Binder design against a carrier domain-containing protein

The target was a carrier domain-containing protein, possibly a single domain of it, with this sequence: MDIKTIETKVADMIEGIILTKVDPDTLLIDSGLVDSLAAVDLALAVEREFGCKIPPTEIDVHLESVHTLAAFIAENGRA

The site spanned helices and loops, mixing acidic side chains with exposed hydrophobic ones. The binder was an antibody Fv, which started as: VH: QVQLVQSGAEVKKPGASVKVSCKAFGYNFNKGRMHWVRQAPGQGLEWVGWIFRNNGNPNYAQKFQGRVTMTRDTSISTAYMELSRLRSDDTAVYYCARRDPGRRGQFIWGQGTMVTVSS VL: DIQMTQSPSSVSASVGDRVTIACRASESILKLLNWYQQRPGKAPQLLIYAGSNRASGVPSRFSGSGSGTDFTLTINSLQPEDFATYYCQQTYKRTYTFGGGTKLEIK

Folding the sequences together gives this model.
């Protein structure tokens, strides 16, 4: 699965959780767009969809943006 | 509780480099971004870049690409910003800032470090 | 980088006045805009985050509004301690950018 396909799936997950479309490089955590509850929901959705567990201590690293999260999934997921 | 303490004022000549430190107290330093922002005398705020303290990966404003290096030393909870090939228009107060983990969208700022570049 | 344009660059007002400061982004930033207050010789202090949320300890006379590209900071019933410079900042993309600032002066 290529990174653009993963980005599309991740963007769809995010829209489902926060009800807002975002660009691939939109900041999710630092902007406040994804709060602590949404971050947990997104992390769980990623694990369910891609088999890829986000370490709790690294949530803000990997949930930086759609692009950042997709790169993490491409590297660590079963895709 | 969370404090950011920066190194003292610096006077430099054009062409030199300066390295400003920012030490964090009262939280787990190994997580999140440390931002660097500067303000020339009488001027507005200008974002310089940030570093992920978790892994050391930086992101710099285009204006500073090639002249700025951001690093951190997790063993002493300290982030650094080094600016090279200084010129007089780099004279500014340099601030470090980080997201407050307890208050969404909010930032904690260091006290600022004055860097003066003069011949 | 996203350009942030503030207007006016300065405003003179009296204690008790209502003051409005505008900030415009060069592209949509949703509601992801912060407002800061900076007193002379001090670091900036956050007033408003995510367009309209007051930071902890900020008086209710400060309010933020707007979304997309056009944002407003309003100070109702201006107090003596409110004379400062105000900056907007986008937090939508990683190259965080600030507006040029609005200096609020006592009339």
């Amino acid at each position: 699965m290529d990174i653009k396909t993963i980005e599309t799936k991740v963007a769809d997950m995010i829209e489902g959780i926060i009800l807002t479309k975002v660009d691939p490089d939109t900041l999710l955590i630092d902007s406040g767009l994804v709060d602590s509850l949404a971050a947990v929901d997104l992390a769980l959705a990623v694990e369910r969809e891609f088999g890829c567990k986000i370490p709790p201590t690294e949530i803000d690293v990997h949930l930086e943006s759609v692009h950042t999260l997709a790169a993490f999934i491409a590297e660590n997921g079963r895709a | 509780q969370v404090q950011l303490v920066q190194s003292g004022a610096e006077v430099k000549k054009p062409g030199a480099s300066v390295k400003v430190s920012c030490k964090a107290f009262g939280y787990n330093f190994n997580k999140g971004r440390m931002h660097w922002v500067r303000q020339a005398p009488g001027q507005g705020l200008e974002w310089v870049g940030w570093i992920f303290r978790n892994n050391g990966n930086p992101n710099y404003a285009q204006k500073f690409q090639g002249r700025v290096t951001m690093t951190r030393d997790t063993s002493i909870s300290t982030a650094y910003m080094e600016l090279s090939r200084l010129r007089s228009d780099d004279t500014a107060v340099y601030y470090c800032a980080r997201r407050d983990p307890g208050r969404r969208g909010q930032f904690i700022w260091g006290q600022g470090t004055m860097v003066t570049v003069s011949s | 980088d996203i350009q942030m344009t503030q207007s006016p660059s300065s405003v003179s007002a009296s204690v008790g006045d209502r003051v409005t400061i505008a900030c415009r982004a060069s592209e949509s930033i949703l509601k992801l805009l912060n407002w800061y207050q900076q007193r002379p010789g001090k670091a900036p202090q956050l007033l408003i985050y995510a367009g309209s949320n007051r930071a902890s300890g900020v008086p209710s006379r400060f309010s933020g509004s707007g979304s997309g590209t056009d944002f407003t900071l309003t100070i109702n019933s201006l107090q003596p301690e409110d004379f400062a410079t105000y900056y907007c900042q986008q937090t939508y993309k990683r190259t965080y950018t600030f507006g040029g600032g609005t200096k609020l002066e006592i009339k």

Nothing was measured in a lab: all structures were predicted, and each outcome was judged from the computed interface. Numbering is sequential along each chain. Binder residues are marked HC (heavy chain) or LC (light chain), and unmarked residues are the target's. Each trial modified the best design so far, called the reference, and its replacements were discarded unless stated otherwise.

Trial 1 made HC K31N+F52Y+R99Y. HC Lys31 had grazed Thr57, HC Phe52 had rested on Val61 and Glu64, and HC Arg99 had formed a salt bridge with Asp30. What this did to predicted binding, relative to the reference, was essentially nothing. HC Asn31 grazed Asp60, HC Tyr52 hydrogen-bonded to Glu64, and HC Tyr99 lay against Ile29 and Asp30, perhaps offsetting the lost salt bridge.

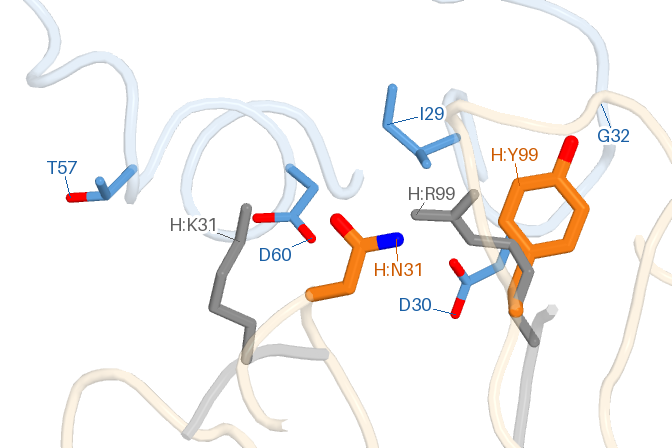
HC R99Y+K31N, with old side chains gray, new ones orange, and target Ile29, Asp30, Thr57 and Asp60 blue. The close-ups each come from a single predicted structure, whose polar contacts are dashed; only those that persist from model to model count as bonds in the text.

Trial 2 made LC T91L in CDR-L3, where the threonine had lightly touched Leu27 and Ser31. The predicted interaction with the target suffered. The complex could not be modelled confidently, leaving no contacts to explain why.

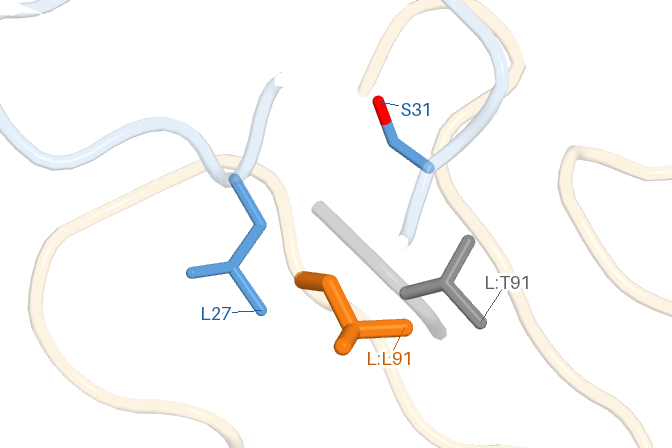
LC T91L beside target Leu27 and Ser31.

Trial 3 made LC Y92A. The tyrosine had packed against and hydrogen-bonded to Thr26, while its backbone paired with that of Leu27. Swapping in alanine was predicted to leave a weaker binder. No reliable pose emerged, but the ring may have helped seat CDR-L3 on this target loop.

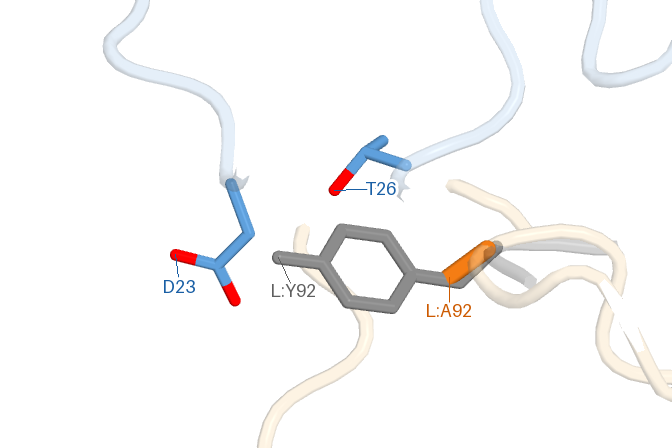
LC Y92A beside target Asp23 and Thr26.

Trial 4 made LC L30G+Y92R+R94L. LC Leu30 had grazed Thr20 and Leu33, LC Tyr92 had engaged Thr26 and Leu27, and LC Arg94 had bonded to Glu64 and Thr68. The effect on predicted binding was to reduce it. The pose was uncertain, and no single replacement could be blamed.

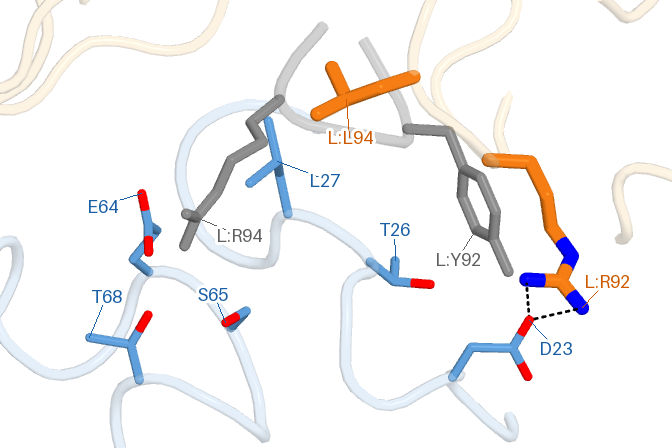
LC Y92R+R94L near target Thr26, Leu27, Glu64 and Thr68.

Trial 5 made HC R99L, replacing the CDR-H3 arginine paired with Asp30. The modelled interaction suffered, and no dependable pose was found. Leucine, lacking the polar groups of arginine or tyrosine, may have been a poor neighbor for that carboxylate.

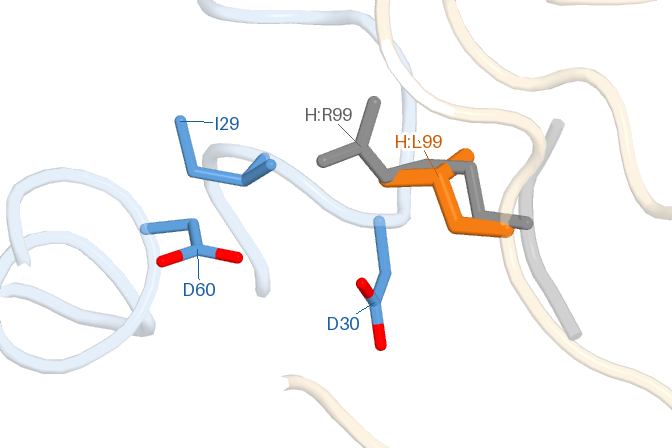
HC R99L near target Ile29, Asp30 and Asp60.

Trial 6 made HC P101F + LC L30E+T91L. HC Pro101 had lacked steady contact, LC Leu30 had grazed Thr20 and Leu33, and LC Thr91 had grazed Leu27 and Ser31. Swapping these in gave a stronger predicted binder, which became the reference.

In a shifted pose, HC Phe101 lay against Ile29, Asp35, Ser36 and Ala39 and made a backbone hydrogen bond with Ser36. LC Glu30 met Lys21, LC Leu91 met Ser31, and HC Arg99 traded its salt bridge for hydrogen bonds to the Ile29 and Asp30 backbone. The added aromatic packing plausibly helped, though it was not tested alone. Since LC T91L had been unfavorable by itself, its effect probably depended on context.

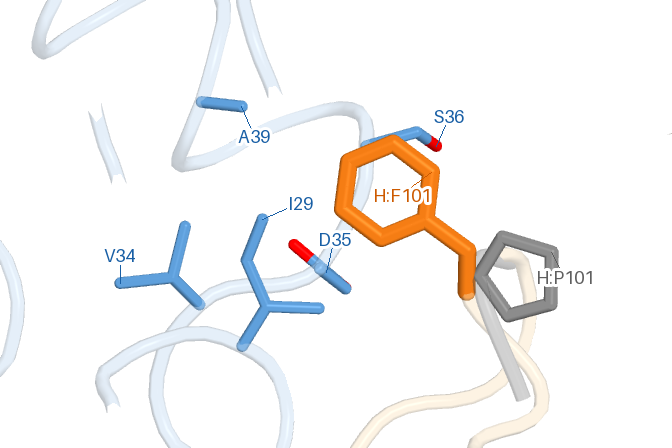
HC P101F near target Ile29, Asp35, Ser36 and Ala39, with the old binder laid onto the new pose.

Trial 7 made LC L32V in CDR-L1, where the leucine had contacted Thr26 and Leu33. What this did to predicted binding was improve it, and the variant became the reference. The valine kept Leu33, while HC Arg99 reached Ser31 and LC Tyr92 reached Val22. A shorter hydrophobic side chain may have let neighboring loops settle closer.

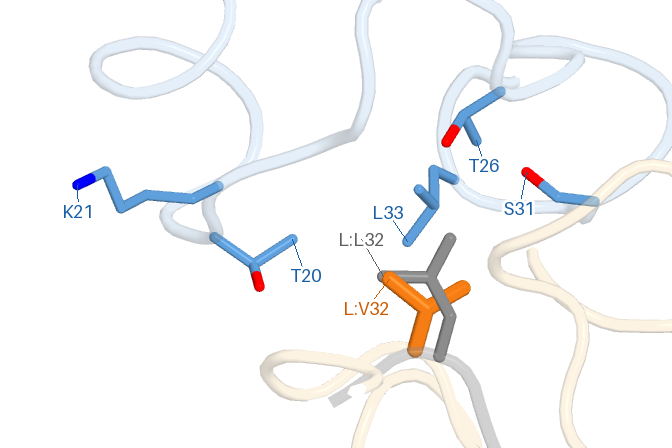
LC L32V near target Thr26, Ser31 and Leu33.

Trial 8 made HC N30T+F52R+D100L, at positions then without steady target contact. The predicted interaction benefited greatly, and all three were carried forward. HC Arg52 formed a salt bridge with Glu64, while HC Thr30 and HC Leu100 still made no steady contact. HC Phe101 also reached Asp60, and LC Glu30 hydrogen-bonded to Thr20. Adding a positive charge and removing a negative one may have suited the acidic surface, but the contributions were not separated.

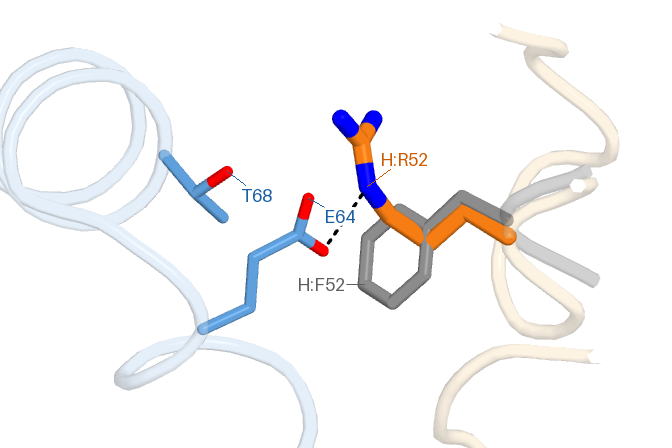
HC F52R near target Glu64 and Thr68, with the old binder laid onto the new pose.

Trial 9 made HC R52K+F101M+R103W. HC Arg52 had paired with Glu64, HC Phe101 had covered the patch around Ile29, and HC Arg103 had skimmed Asp35, Ser36 and Leu37. Swapping these in left a weaker predicted binder. HC Lys52 touched Glu64 without a salt bridge, HC Met101 kept only Ile29 and Asp60, and HC Trp103 found no steady partner. Reduced packing and lost charge pairing could both have mattered.

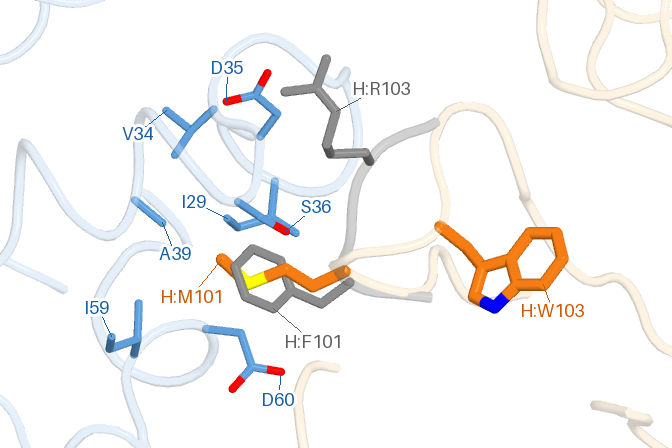
HC F101M+R103W near target Ile29, Asp35, Ser36, Ala39 and Asp60.

Trial 10 made HC G32E + LC Y96V. HC Gly32 had grazed Asp60 and Val61, while LC Tyr96 had rested on Leu27 and hydrogen-bonded to the Asp25 backbone. The effect on predicted binding was a large reduction. Neither new residue held a steady contact. Likely causes were the missing tyrosine contacts and a new negative charge near Asp60.

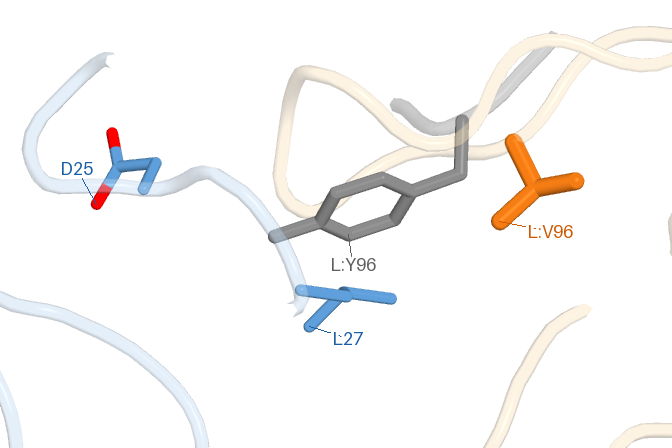
LC Y96V beside target Asp25 and Leu27.

Trial 11 made HC R33T+G102D + LC Y92F. HC Arg33 had formed salt bridges with Asp30 and Glu64, HC Gly102 had grazed Ser36, and LC Tyr92 had lain on Val22 and Asp23, its backbone bonded to Thr26. The computed interaction suffered. LC Phe92 preserved those contacts, whereas HC Thr33 only brushed Asp30 and HC Asp102 had no steady partner. This suggested that the cost lay in the HC replacements.

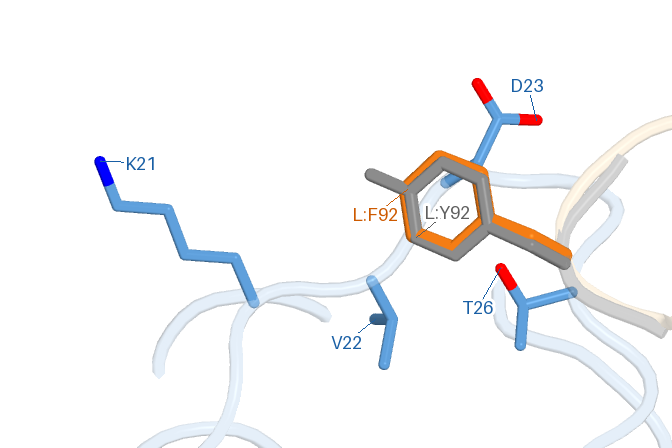
LC Y92F beside target Val22, Asp23 and Thr26.

Trial 12 made HC R33Y+R103I + LC Y92E, replacing the arginine paired with Asp30 and Glu64, the arginine skimming Ser36, and the ring on Val22 and Asp23. Swapping these in left a much weaker predicted binder. HC Tyr33 offered packing and a Glu64 hydrogen bond in place of salt bridges, and HC Ile103 made no steady contact. LC Glu92 hydrogen-bonded to Thr26 and the Asp23 backbone but lost the ring's packing. That loss and the more negative charge may both have hurt.

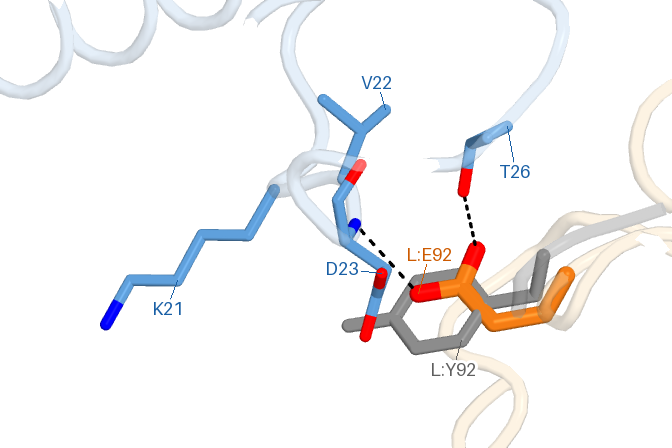
LC Y92E beside target Val22, Asp23 and Thr26.

Trial 13 made LC K31I, where the lysine had lain against Thr20 and Leu33. What this did to predicted binding was reduce it sharply. Isoleucine kept only Leu33, and hydrogen bonds from LC Glu30 to Thr20 and LC Ala50 to Ser31 disappeared. Lysine's reach or charge probably helped position the surrounding loops.

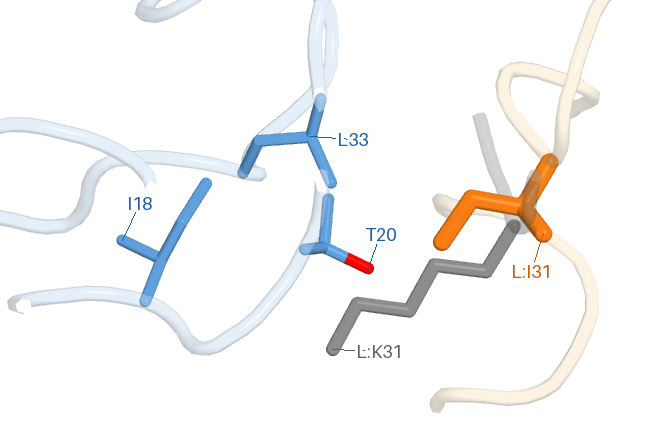
LC K31I near target Ile18, Thr20 and Leu33.

Trial 14 made LC Y96F, removing the hydroxyl that had bonded to the Asp25 backbone. The predicted interaction suffered greatly. The ring still lay on Leu27, but backbone hydrogen bonds from LC Ala50 to Ser31 and LC Leu91 to Leu27 were also lost. The hydroxyl appeared to anchor a wider network that packing alone could not maintain.

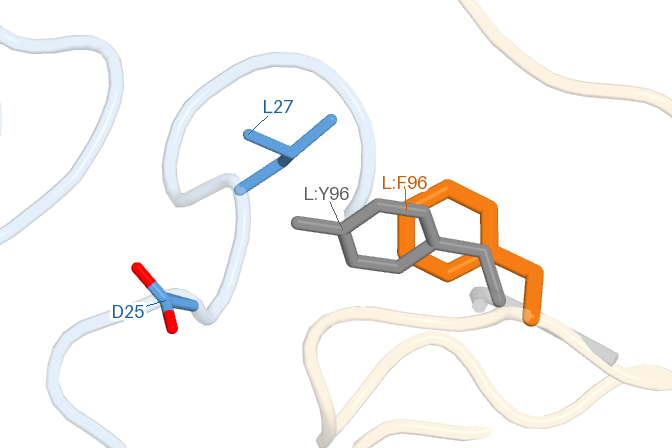
LC Y96F beside target Asp25 and Leu27.

Trial 15 made HC N54D+R103D. HC Asn54 had rested on Val61, and HC Arg103 had skimmed Asp35, Ser36 and Leu37. Swapping in the aspartates gave a stronger predicted binder, which became the reference. HC Asp103 hydrogen-bonded to the side chain and backbone of Ser36, HC Phe107 reached Asp30, and HC Asp54 only grazed Val61. Aspartate is a good hydrogen-bond acceptor, and these gains may have outweighed both repulsion from nearby Asp35 and the loss of the HC Arg52 salt bridge.

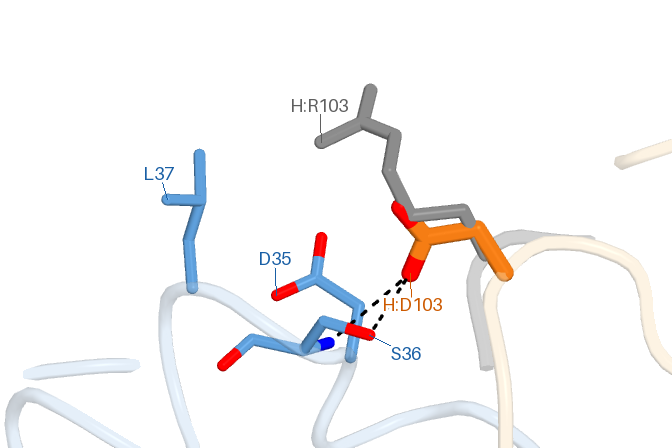
HC R103D beside target Asp35, Ser36 and Leu37.

Trial 16 made HC G102N + LC Y92R+K93S. HC Gly102 had grazed Ser36, LC Tyr92 had covered Val22 and Asp23, and LC Lys93 had touched Asp23. The effect on predicted binding was a steep reduction. LC Arg92 gained a salt bridge with Asp23 but lost Val22, LC Ser93 had no steady contact, and HC Asn102 only brushed Asp35 and Ser36. Charge pairing apparently did not make up for the lost packing.

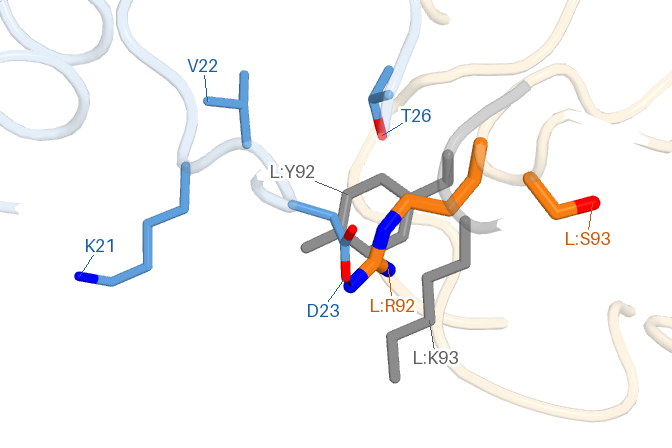
LC Y92R+K93S near target Val22, Asp23 and Thr26.

Trial 17 made HC R99N + LC L91T. HC Arg99 had bonded to the Asp30 backbone, and LC Leu91 had nestled against Leu27, Asp30 and Ser31. The modelled interaction suffered badly. The pose shifted, with HC Asn99 bonding to the Ile29 and Asp30 backbone, while LC Thr91 kept only Ser31 and lost the backbone bond to Leu27. The leucine may have become important by this stage, though the replacements were not separated.

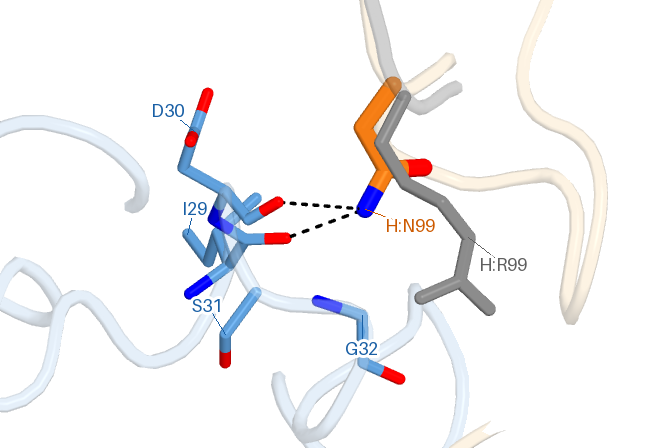
HC R99N near target Ile29, Asp30 and Ser31, with the old binder laid onto the new pose.

Trial 18 made HC R33N + LC A50I+Y96R. HC Arg33 had contacted Glu64 and Thr68, LC Ala50 had paired backbones with Ser31, and LC Tyr96 had held Asp25 and Leu27. Swapping these in left a far weaker predicted binder. HC Asn33 bonded to Glu64, LC Ile50 exchanged the backbone bond for packing on Ser31, Gly32 and Leu33, and LC Arg96 retained the tyrosine's partners. HC Phe107 and LC Leu91 both lost Asp30, but the contacts did not clearly explain so large a drop.

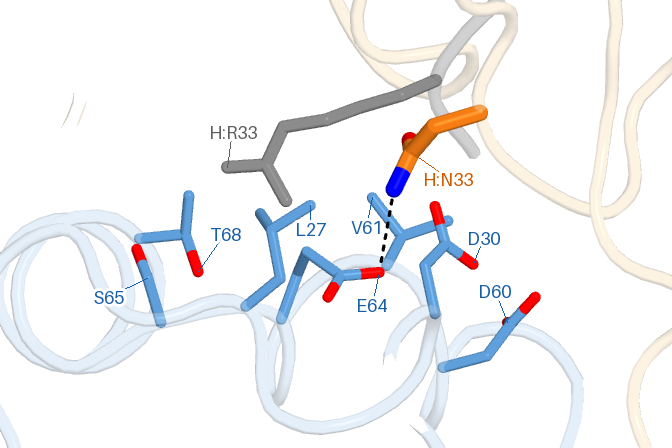
HC R33N near target Asp30, Glu64 and Thr68.

The best design overall came from trial 15 and was predicted to bind far better than the start, with a confidently modelled interface. It carried HC N30T+F52R+N54D+D100L+P101F+R103D and LC L30E+L32V+T91L, giving: VH: QVQLVQSGAEVKKPGASVKVSCKAFGYNFTKGRMHWVRQAPGQGLEWVGWIRRDNGNPNYAQKFQGRVTMTRDTSISTAYMELSRLRSDDTAVYYCARRLFGDRGQFIWGQGTMVTVSS VL: DIQMTQSPSSVSASVGDRVTIACRASESIEKVLNWYQQRPGKAPQLLIYAGSNRASGVPSRFSGSGSGTDFTLTINSLQPEDFATYYCQQLYKRTYTFGGGTKLEIK

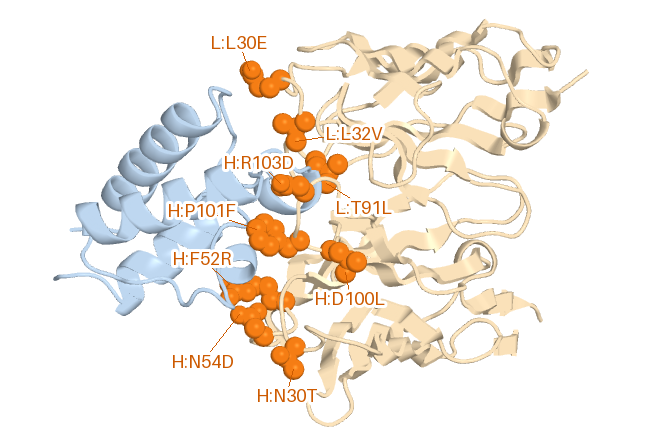
The whole final complex, target pale blue and binder pale orange, with side chains that differ from the start as orange spheres.

The predictions favored a binder that gripped the stretch from Thr20 to Leu33 through close packing and hydrogen bonds to its backbone. Single replacements supported tyrosine with its hydroxyl at LC 96, lysine at LC 31, a compact valine at LC 32 and an aromatic ring at LC 92. Combined replacements suggested, less directly, leucine at LC 91 in the shifted pose, phenylalanine at HC 101 over Ile29 and Ala39, aspartate at HC 103 facing Ser36, and arginines at HC 33 and HC 99 beside Glu64 and Asp30.

The predictions disfavored stripping the CDR-L3 rings, putting leucine at HC 99, and variants that lost backbone hydrogen bonds to Leu27 or Ser31. Despite the acidic site, charge alone was a poor guide: new salt bridges appeared in designs predicted to bind more weakly, while the best design included an added aspartate with well-placed hydrogen-bond partners.